# A nanobody against a Shewanella CheW-like protein, mutation by mutation

Our target was a CheW-like domain-containing protein from Shewanella, or possibly one domain of it: MIKSMLTKVINLEPRYLGLISVDMDLDAERIIIMDRISGSILNNTLRPQSGISKTIVSKNYTTLNNIIVGIVDDNMTYNCKFIDGIQAELVDANTVDISQ

Our binder began as this nanobody: QVQLQESGGGLVQAGGSLRLSCAASGGKSNPKSMGWFRQAPGKEREFVAASRKNAANLYYADSVRGRFTISRDNAKNTVYLEMNSLKPEDTAVYYCAASEVISLGLSDSGKFKFWGQGTQVTVSS

Folding the sequences together gives this model.
Amino acid sequence: MIKSMLTKVINLEPRYLGLISVDMDLDAERIIIMDRISGSILNNTLRPQSGISKTIVSKNYTTLNNIIVGIVDDNMTYNCKFIDGIQAELVDANTVDISQ
Amino acid sequence: QVQLQESGGGLVQAGGSLRLSCAASGGKSNPKSMGWFRQAPGKEREFVAASRKNAANLYYADSVRGRFTISRDNAKNTVYLEMNSLKPEDTAVYYCAASEVISLGLSDSGKFKFWGQGTQVTVSS
């Protein structure tokens, strides 16, 4: 049994999620991710050091264009920018890179 | 790493048409955005058109709106630029560009990490 268990790869079944990766404008200080239909806030965070915001959402967002992405400037020097109709990328929870 | 290969450039008479293609390969997934920029000799590179992978949003420079059409074939991971009613001022090297992340401004060349080698389009009068 030990030899068999030592050669047996841990069988990780895929668990699928949605990933939203956004390259924030240099002047953007905050990102807001919303569900376009319900208006629910899925993420509201400060700009990460890399400038690339990563948000994990339900896999349901990977088949519909139901995401709004907004960037805002907390010192109010510039108007916010929003885009809608965004679809999350289907990713495997076991392999996705969420570093920011 | 994403690699982009352009094709379809050439010489055409004013009023004519061309179709540019740009195939993306080598990335982890289809690029989130693909677009076209162009550069005439002695001028700065300028935005032409861009498309997001999963949205209906198509973006065009004012100088090409109504004449050029960007489209995308997700199965081939390829973006196209149909150029109609070509004018001598459309003469330039056309570059394909791609990003693996979402950006809110697609007319900004700095938002695109990956670039093709360019294809020459020459419109004779």

The site took in target strand residues I20 to D23, I52, V69, I71, K81 to I86 and E89, along with loop residues D25, N65, Q87 and A88. Numbering runs sequentially along each chain, without an antibody scheme.

In the binder's CDR3, I102 paired its backbone with target S21 and D23, V101 and L104 supplied packing, and K111 formed a salt bridge with target D25. CDR1 reached target E89, while CDR2 met target N65 and Q87.

Each mutant was made from the best design so far, which I'll call the parent sequence. Every structure, and every gain, loss or neutral effect, was a computational estimate rather than a measurement.

## The patch around target I83 and its flanks

Let's begin with S103D/L104V, that is, the binder mutations S103→D/L104→V. S103 had grazed target D23 and I83, while L104 lay against target V69, I71, K81, F82 and I83. This variant showed greatly reduced predicted binding, and no reliable pose emerged. Perhaps the aspartate was repelled by target D23, or valine was too short for the patch.

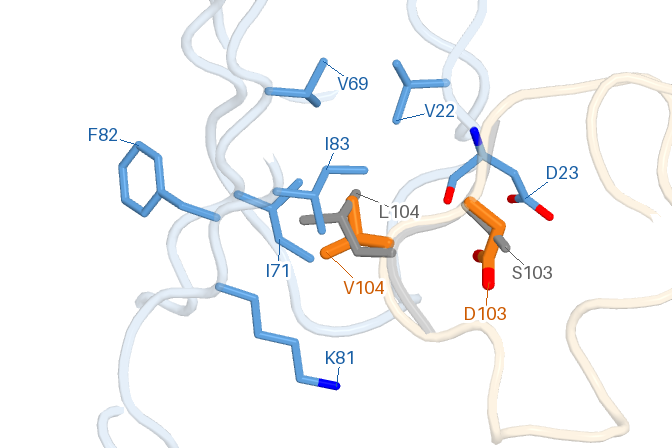
S103→D/L104→V near target D23, V69, I71 and I83, with old side chains in gray, new ones in orange and target residues in blue. These views use one predicted model apiece and draw its polar contacts as dashes; the discussion ignores those that don't recur across predictions.

S29→N/R52→S altered a serine that hydrogen-bonded to target E89 and an arginine that brushed target I83 and I86. The prediction for this pair was strongly affinity-reducing. The binder could not be placed with confidence, leaving no contacts to explain why.

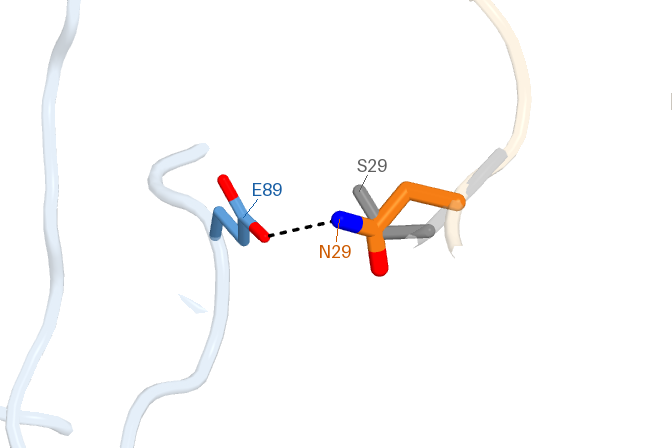
S29→N beside target E89.

S103→F/L104→Y put aromatic rings at the lightly touching position 103 and at position 104, over target I71 and I83. Modelled binding stayed about level, and the parent sequence was retained. F103 remained peripheral, while Y104 kept most of the packing and hydrogen-bonded to the backbone of target V69. Apparently there was room for a ring.

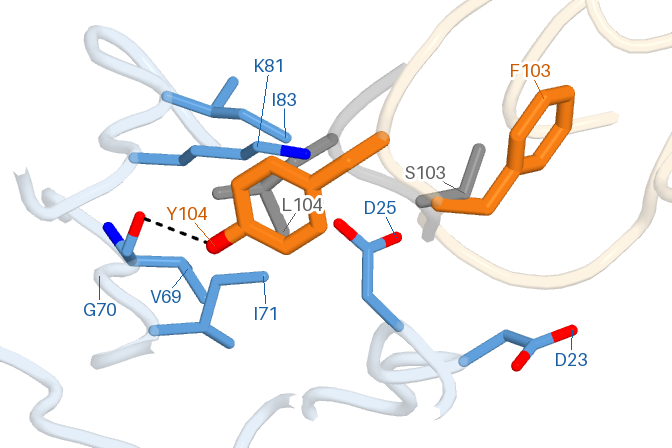
S103→F/L104→Y with target D23, V69, I71 and I83.

V101→I/L104→F enlarged both the valine resting on target S21, D23 and I52 and that same leucine. The variant showed improved predicted binding and became the parent sequence. I101 now also reached target V22, and F104 added target G70. In CDR2, N54 exchanged its hydrogen bonds to target N65 and Q87 for one to the target G85 backbone, and N57 gained one to the target D84 backbone. Fuller hydrophobic packing probably helped, though we can't credit either mutation alone.

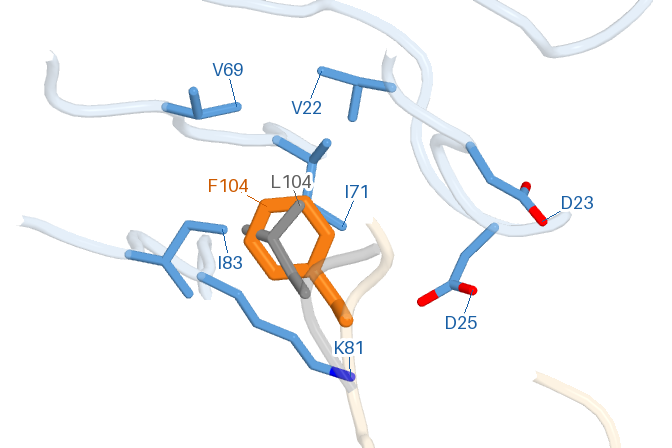
L104→F among target V69, I71, K81 and I83.

## The strand edge at target S21 to D23

N54→G/I101→M removed a side chain touching target N65 and G85 and replaced the isoleucine lying across target S21, V22, D23 and I52. The pair was computed to be affinity-reducing. G54 lost the hydrogen bond, and M101 missed target V22. Either loss might have mattered, as might the greater flexibility of both residues.

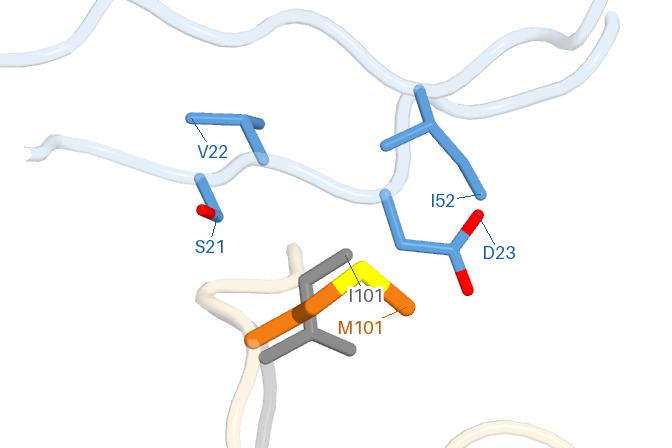
I101→M against target S21, V22, D23 and I52.

Y59→F/I102→S changed a tyrosine that skimmed target I83 and the strand-pairing isoleucine, whose side chain rested on target V22. Predicted binding dropped sharply. S102 kept the backbone hydrogen bonds but lost the packing, F59 had no lasting contact, and binder K32 lost its salt bridge to target E89. This suggested that strand pairing needed nonpolar cover, although the missing tyrosine hydroxyl could also have counted.

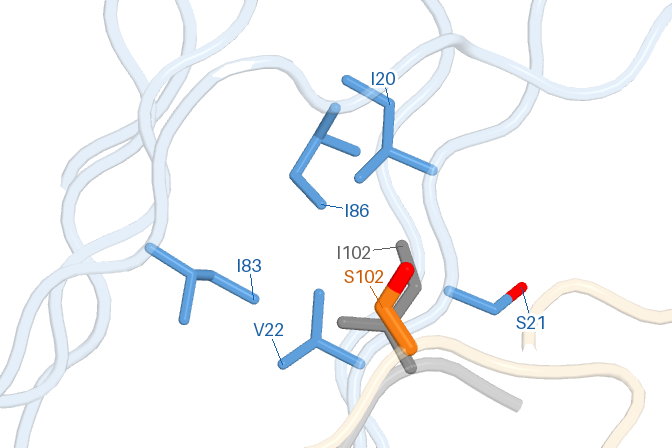
I102→S near target S21, V22 and I86.

With S29→R/I102→T, the residues replaced were a hydrogen-bond partner of target E89 and, again, the isoleucine on target V22. This variant showed reduced binding in the model. T102 preserved both pairing and packing, and R29 formed a salt bridge with target E89 as binder K32 lost its own. One bridge may simply have replaced another, while threonine offered less hydrophobic surface.

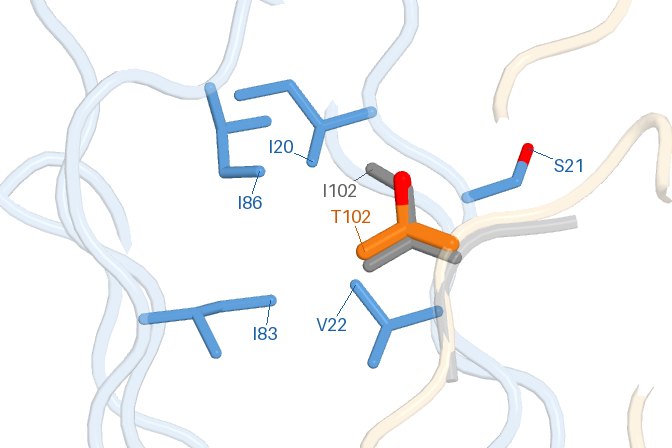
I102→T near target S21, V22 and I86.

Y59→R/I101→P replaced the tyrosine at the fringe of target I83 and the isoleucine spanning target S21 to D23 and I52. The computed verdict was strongly affinity-reducing, with no dependable pose. Proline constrains the backbone, so it could have distorted the strand pairing next door, but the arginine could not be ruled out.

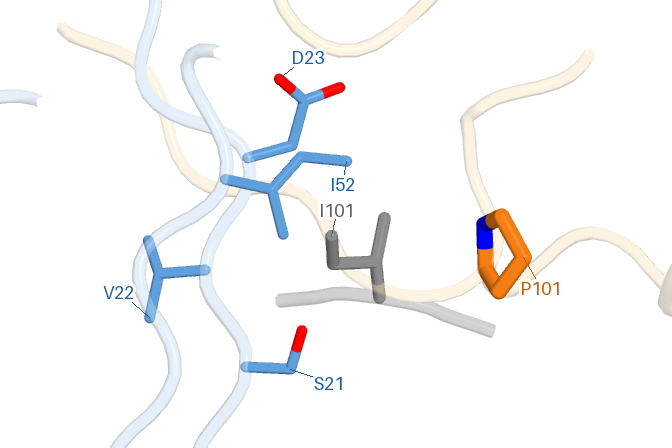
I101→P with target S21, V22, D23 and I52.

R52→G/I101→L changed that same isoleucine along with an arginine that, in this parent sequence, leaned on target I83. Modelled binding dropped. G52 made no stable contact, binder N57 lost its bond to target D84, and L101 missed target V22, just as methionine had. Isoleucine's branching near the backbone may have fitted better, though both comparisons also put a glycine into CDR2.

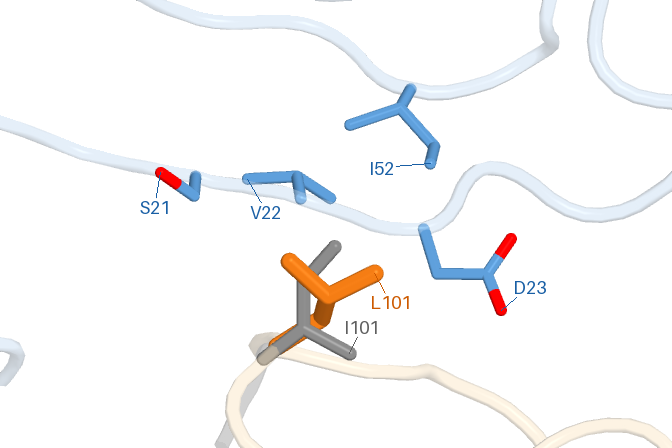
I101→L against target S21, V22, D23 and I52.

## The polar rim and the patch beside it

K32→R/K53→T replaced two lysines, the first bridged to target E89 and the second just reaching target Q87. The variant showed essentially unchanged predicted binding, so the parent sequence stayed. R32 traded the salt bridge for a hydrogen bond to the target Q87 backbone, and T53 had no steady partner. That particular bridge seemed replaceable.

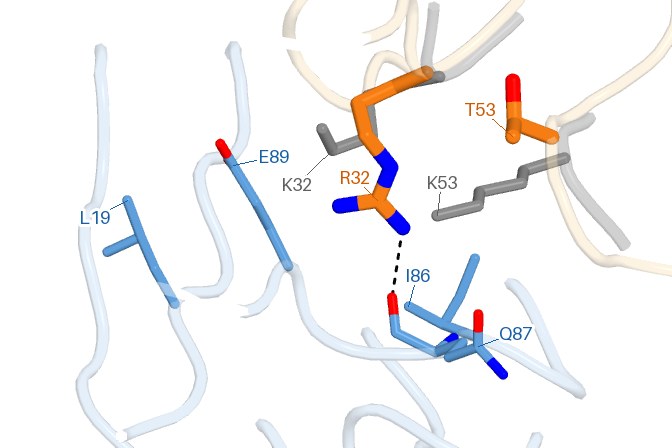
K32→R/K53→T near target I86, Q87 and E89.

N57→S/F104→I altered the asparagine bonded to the target D84 backbone and the ring covering target V69 to I71 and K81 to I83. The prediction here was affinity-reducing. S57 lost its hydrogen bond, and I104 no longer reached target G70 or F82. The N57 bond had also vanished in the previous, neutral mutant, so the ring looked the likelier cause.

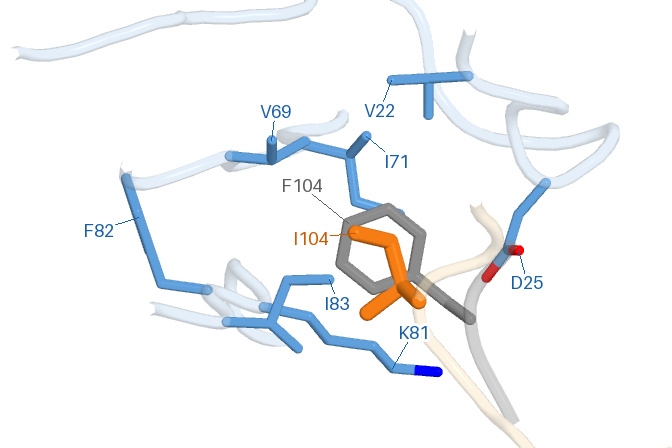
F104→I with target V69, I71, F82 and I83.

N54→S/F104→I combined the same ring replacement with a shortening of the asparagine at target N65 and G85. Computed binding dropped. S54 only grazed those partners, I104 again covered less of the patch, and binder I101 slipped off target I52. The shared mutation pointed toward position 104, without isolating it.

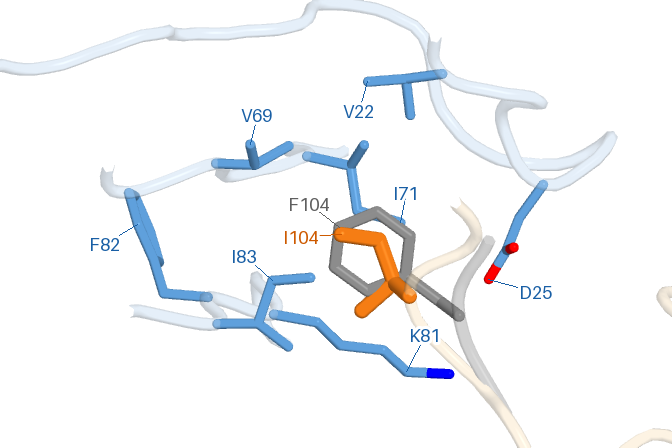
F104→I beside target V69, I71, K81 and I83.

N54→A/F104→V put still smaller residues against target N65 and G85 and the patch around target I83. This variant showed reduced predicted binding. A54 made only glancing contact, and V104 held just target I71, K81 and I83. Binder K111 also shifted its salt bridge from target D25 to D23. The broad patch seemed poorly served by short, branched side chains.

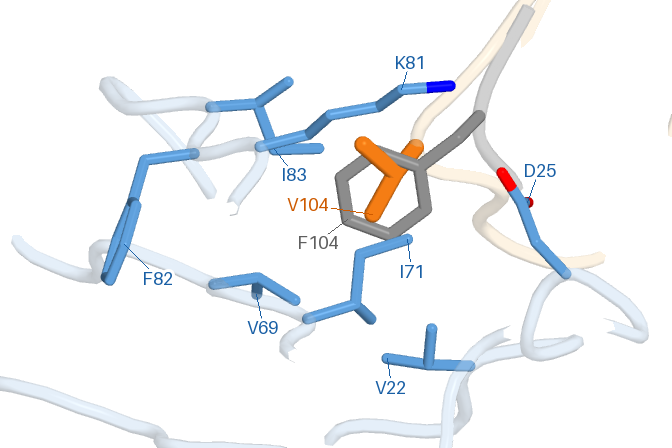
F104→V among target V69, I71, K81 and I83.

## Around target V22, D23 and E89

Y59→L/I102→T revisited the light touch on target I83 and the packing on target V22. The pair was modelled as affinity-reducing. L59 had no persistent contact, T102 kept pairing and packing, and binder K32 lost its bridge to target E89. These contacts didn't clearly explain the decline, but it fitted a preference for a larger hydrophobic residue at 102.

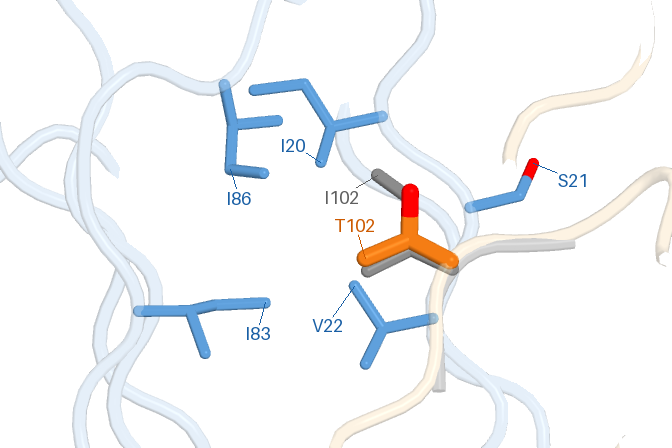
I102→T alongside target I20, V22, I83 and I86.

K32→Q/S99→R neutralized the lysine bridged to target E89 and put a positive charge where serine had made no regular contact. Predicted binding rose, and this mutant became the parent sequence. R99 lay against target D23 and formed a salt bridge with it, while Q32 only brushed target I86. Binder I102 gained packing on target I86, and binder I101 lost target V22. The new bridge was a plausible source of the gain, though neither mutation was tried alone.

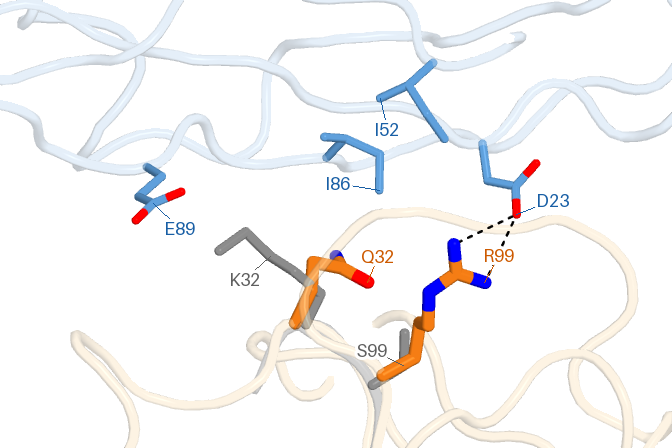
K32→Q/S99→R with target D23, I52, I86 and E89.

A56→R/E100→R placed arginines at two positions that had lacked stable target contacts. The variant showed improved binding in the model and was carried forward. R100 formed a salt bridge with target E89, whereas R56 found no steady partner. Elsewhere, binder Q32 gained a hydrogen bond to the target Q87 backbone, and binder N54 one to target N65. Reversing a negative charge near a target glutamate probably helped, although R56 might have contributed through overall charge.

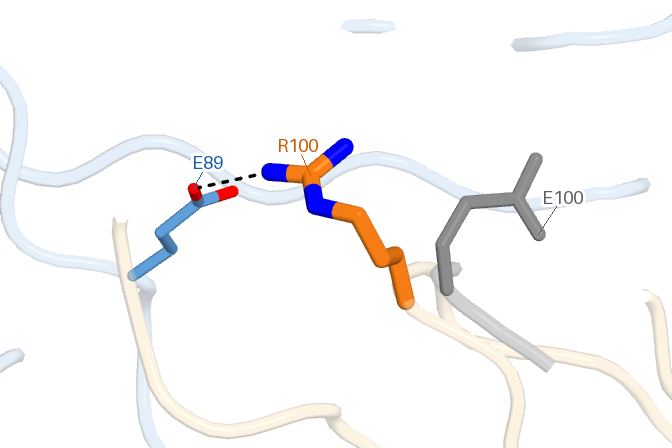
E100→R beside target E89.

## The interface as a whole

The best design carried K32→Q/A56→R/S99→R/E100→R/V101→I/L104→F. It was predicted to bind far better than the starting nanobody, with a confidently modelled interface.

Here is its sequence: QVQLQESGGGLVQAGGSLRLSCAASGGKSNPQSMGWFRQAPGKEREFVAASRKNARNLYYADSVRGRFTISRDNAKNTVYLEMNSLKPEDTAVYYCAARRIISFGLSDSGKFKFWGQGTQVTVSS

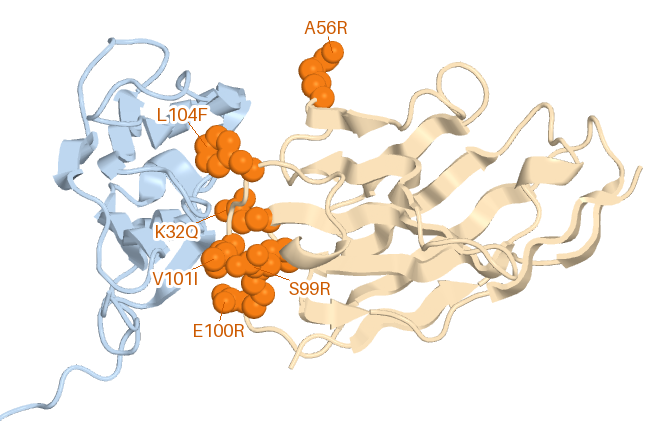
The final complex, with the target in pale blue, the binder in pale orange and side chains that differ from the start as orange spheres.

So what did this target want from a binder? The predictions favored a CDR3 that paired its backbone with target S21 and D23 and surrounded that pairing with hydrophobic side chains. That meant isoleucines at binder positions 101 and 102, and phenylalanine at 104 across the patch around target I71 and I83. Beside this core, they favored arginines at 99 and 100 facing target D23 and E89, with K111 meeting target D25.

The favored design also retained binder S29 at target E89, R52 on target I83, and N54 and N57 bonded to the target backbone, while position 32 tolerated different polar residues. Since mutations came in pairs, the things to avoid remained inferences: small polar residues at 102, valine or isoleucine at 104, proline, methionine or leucine at 101, negative charge near target D23 or E89, and trimming the CDR2 side chains at 52 and 54.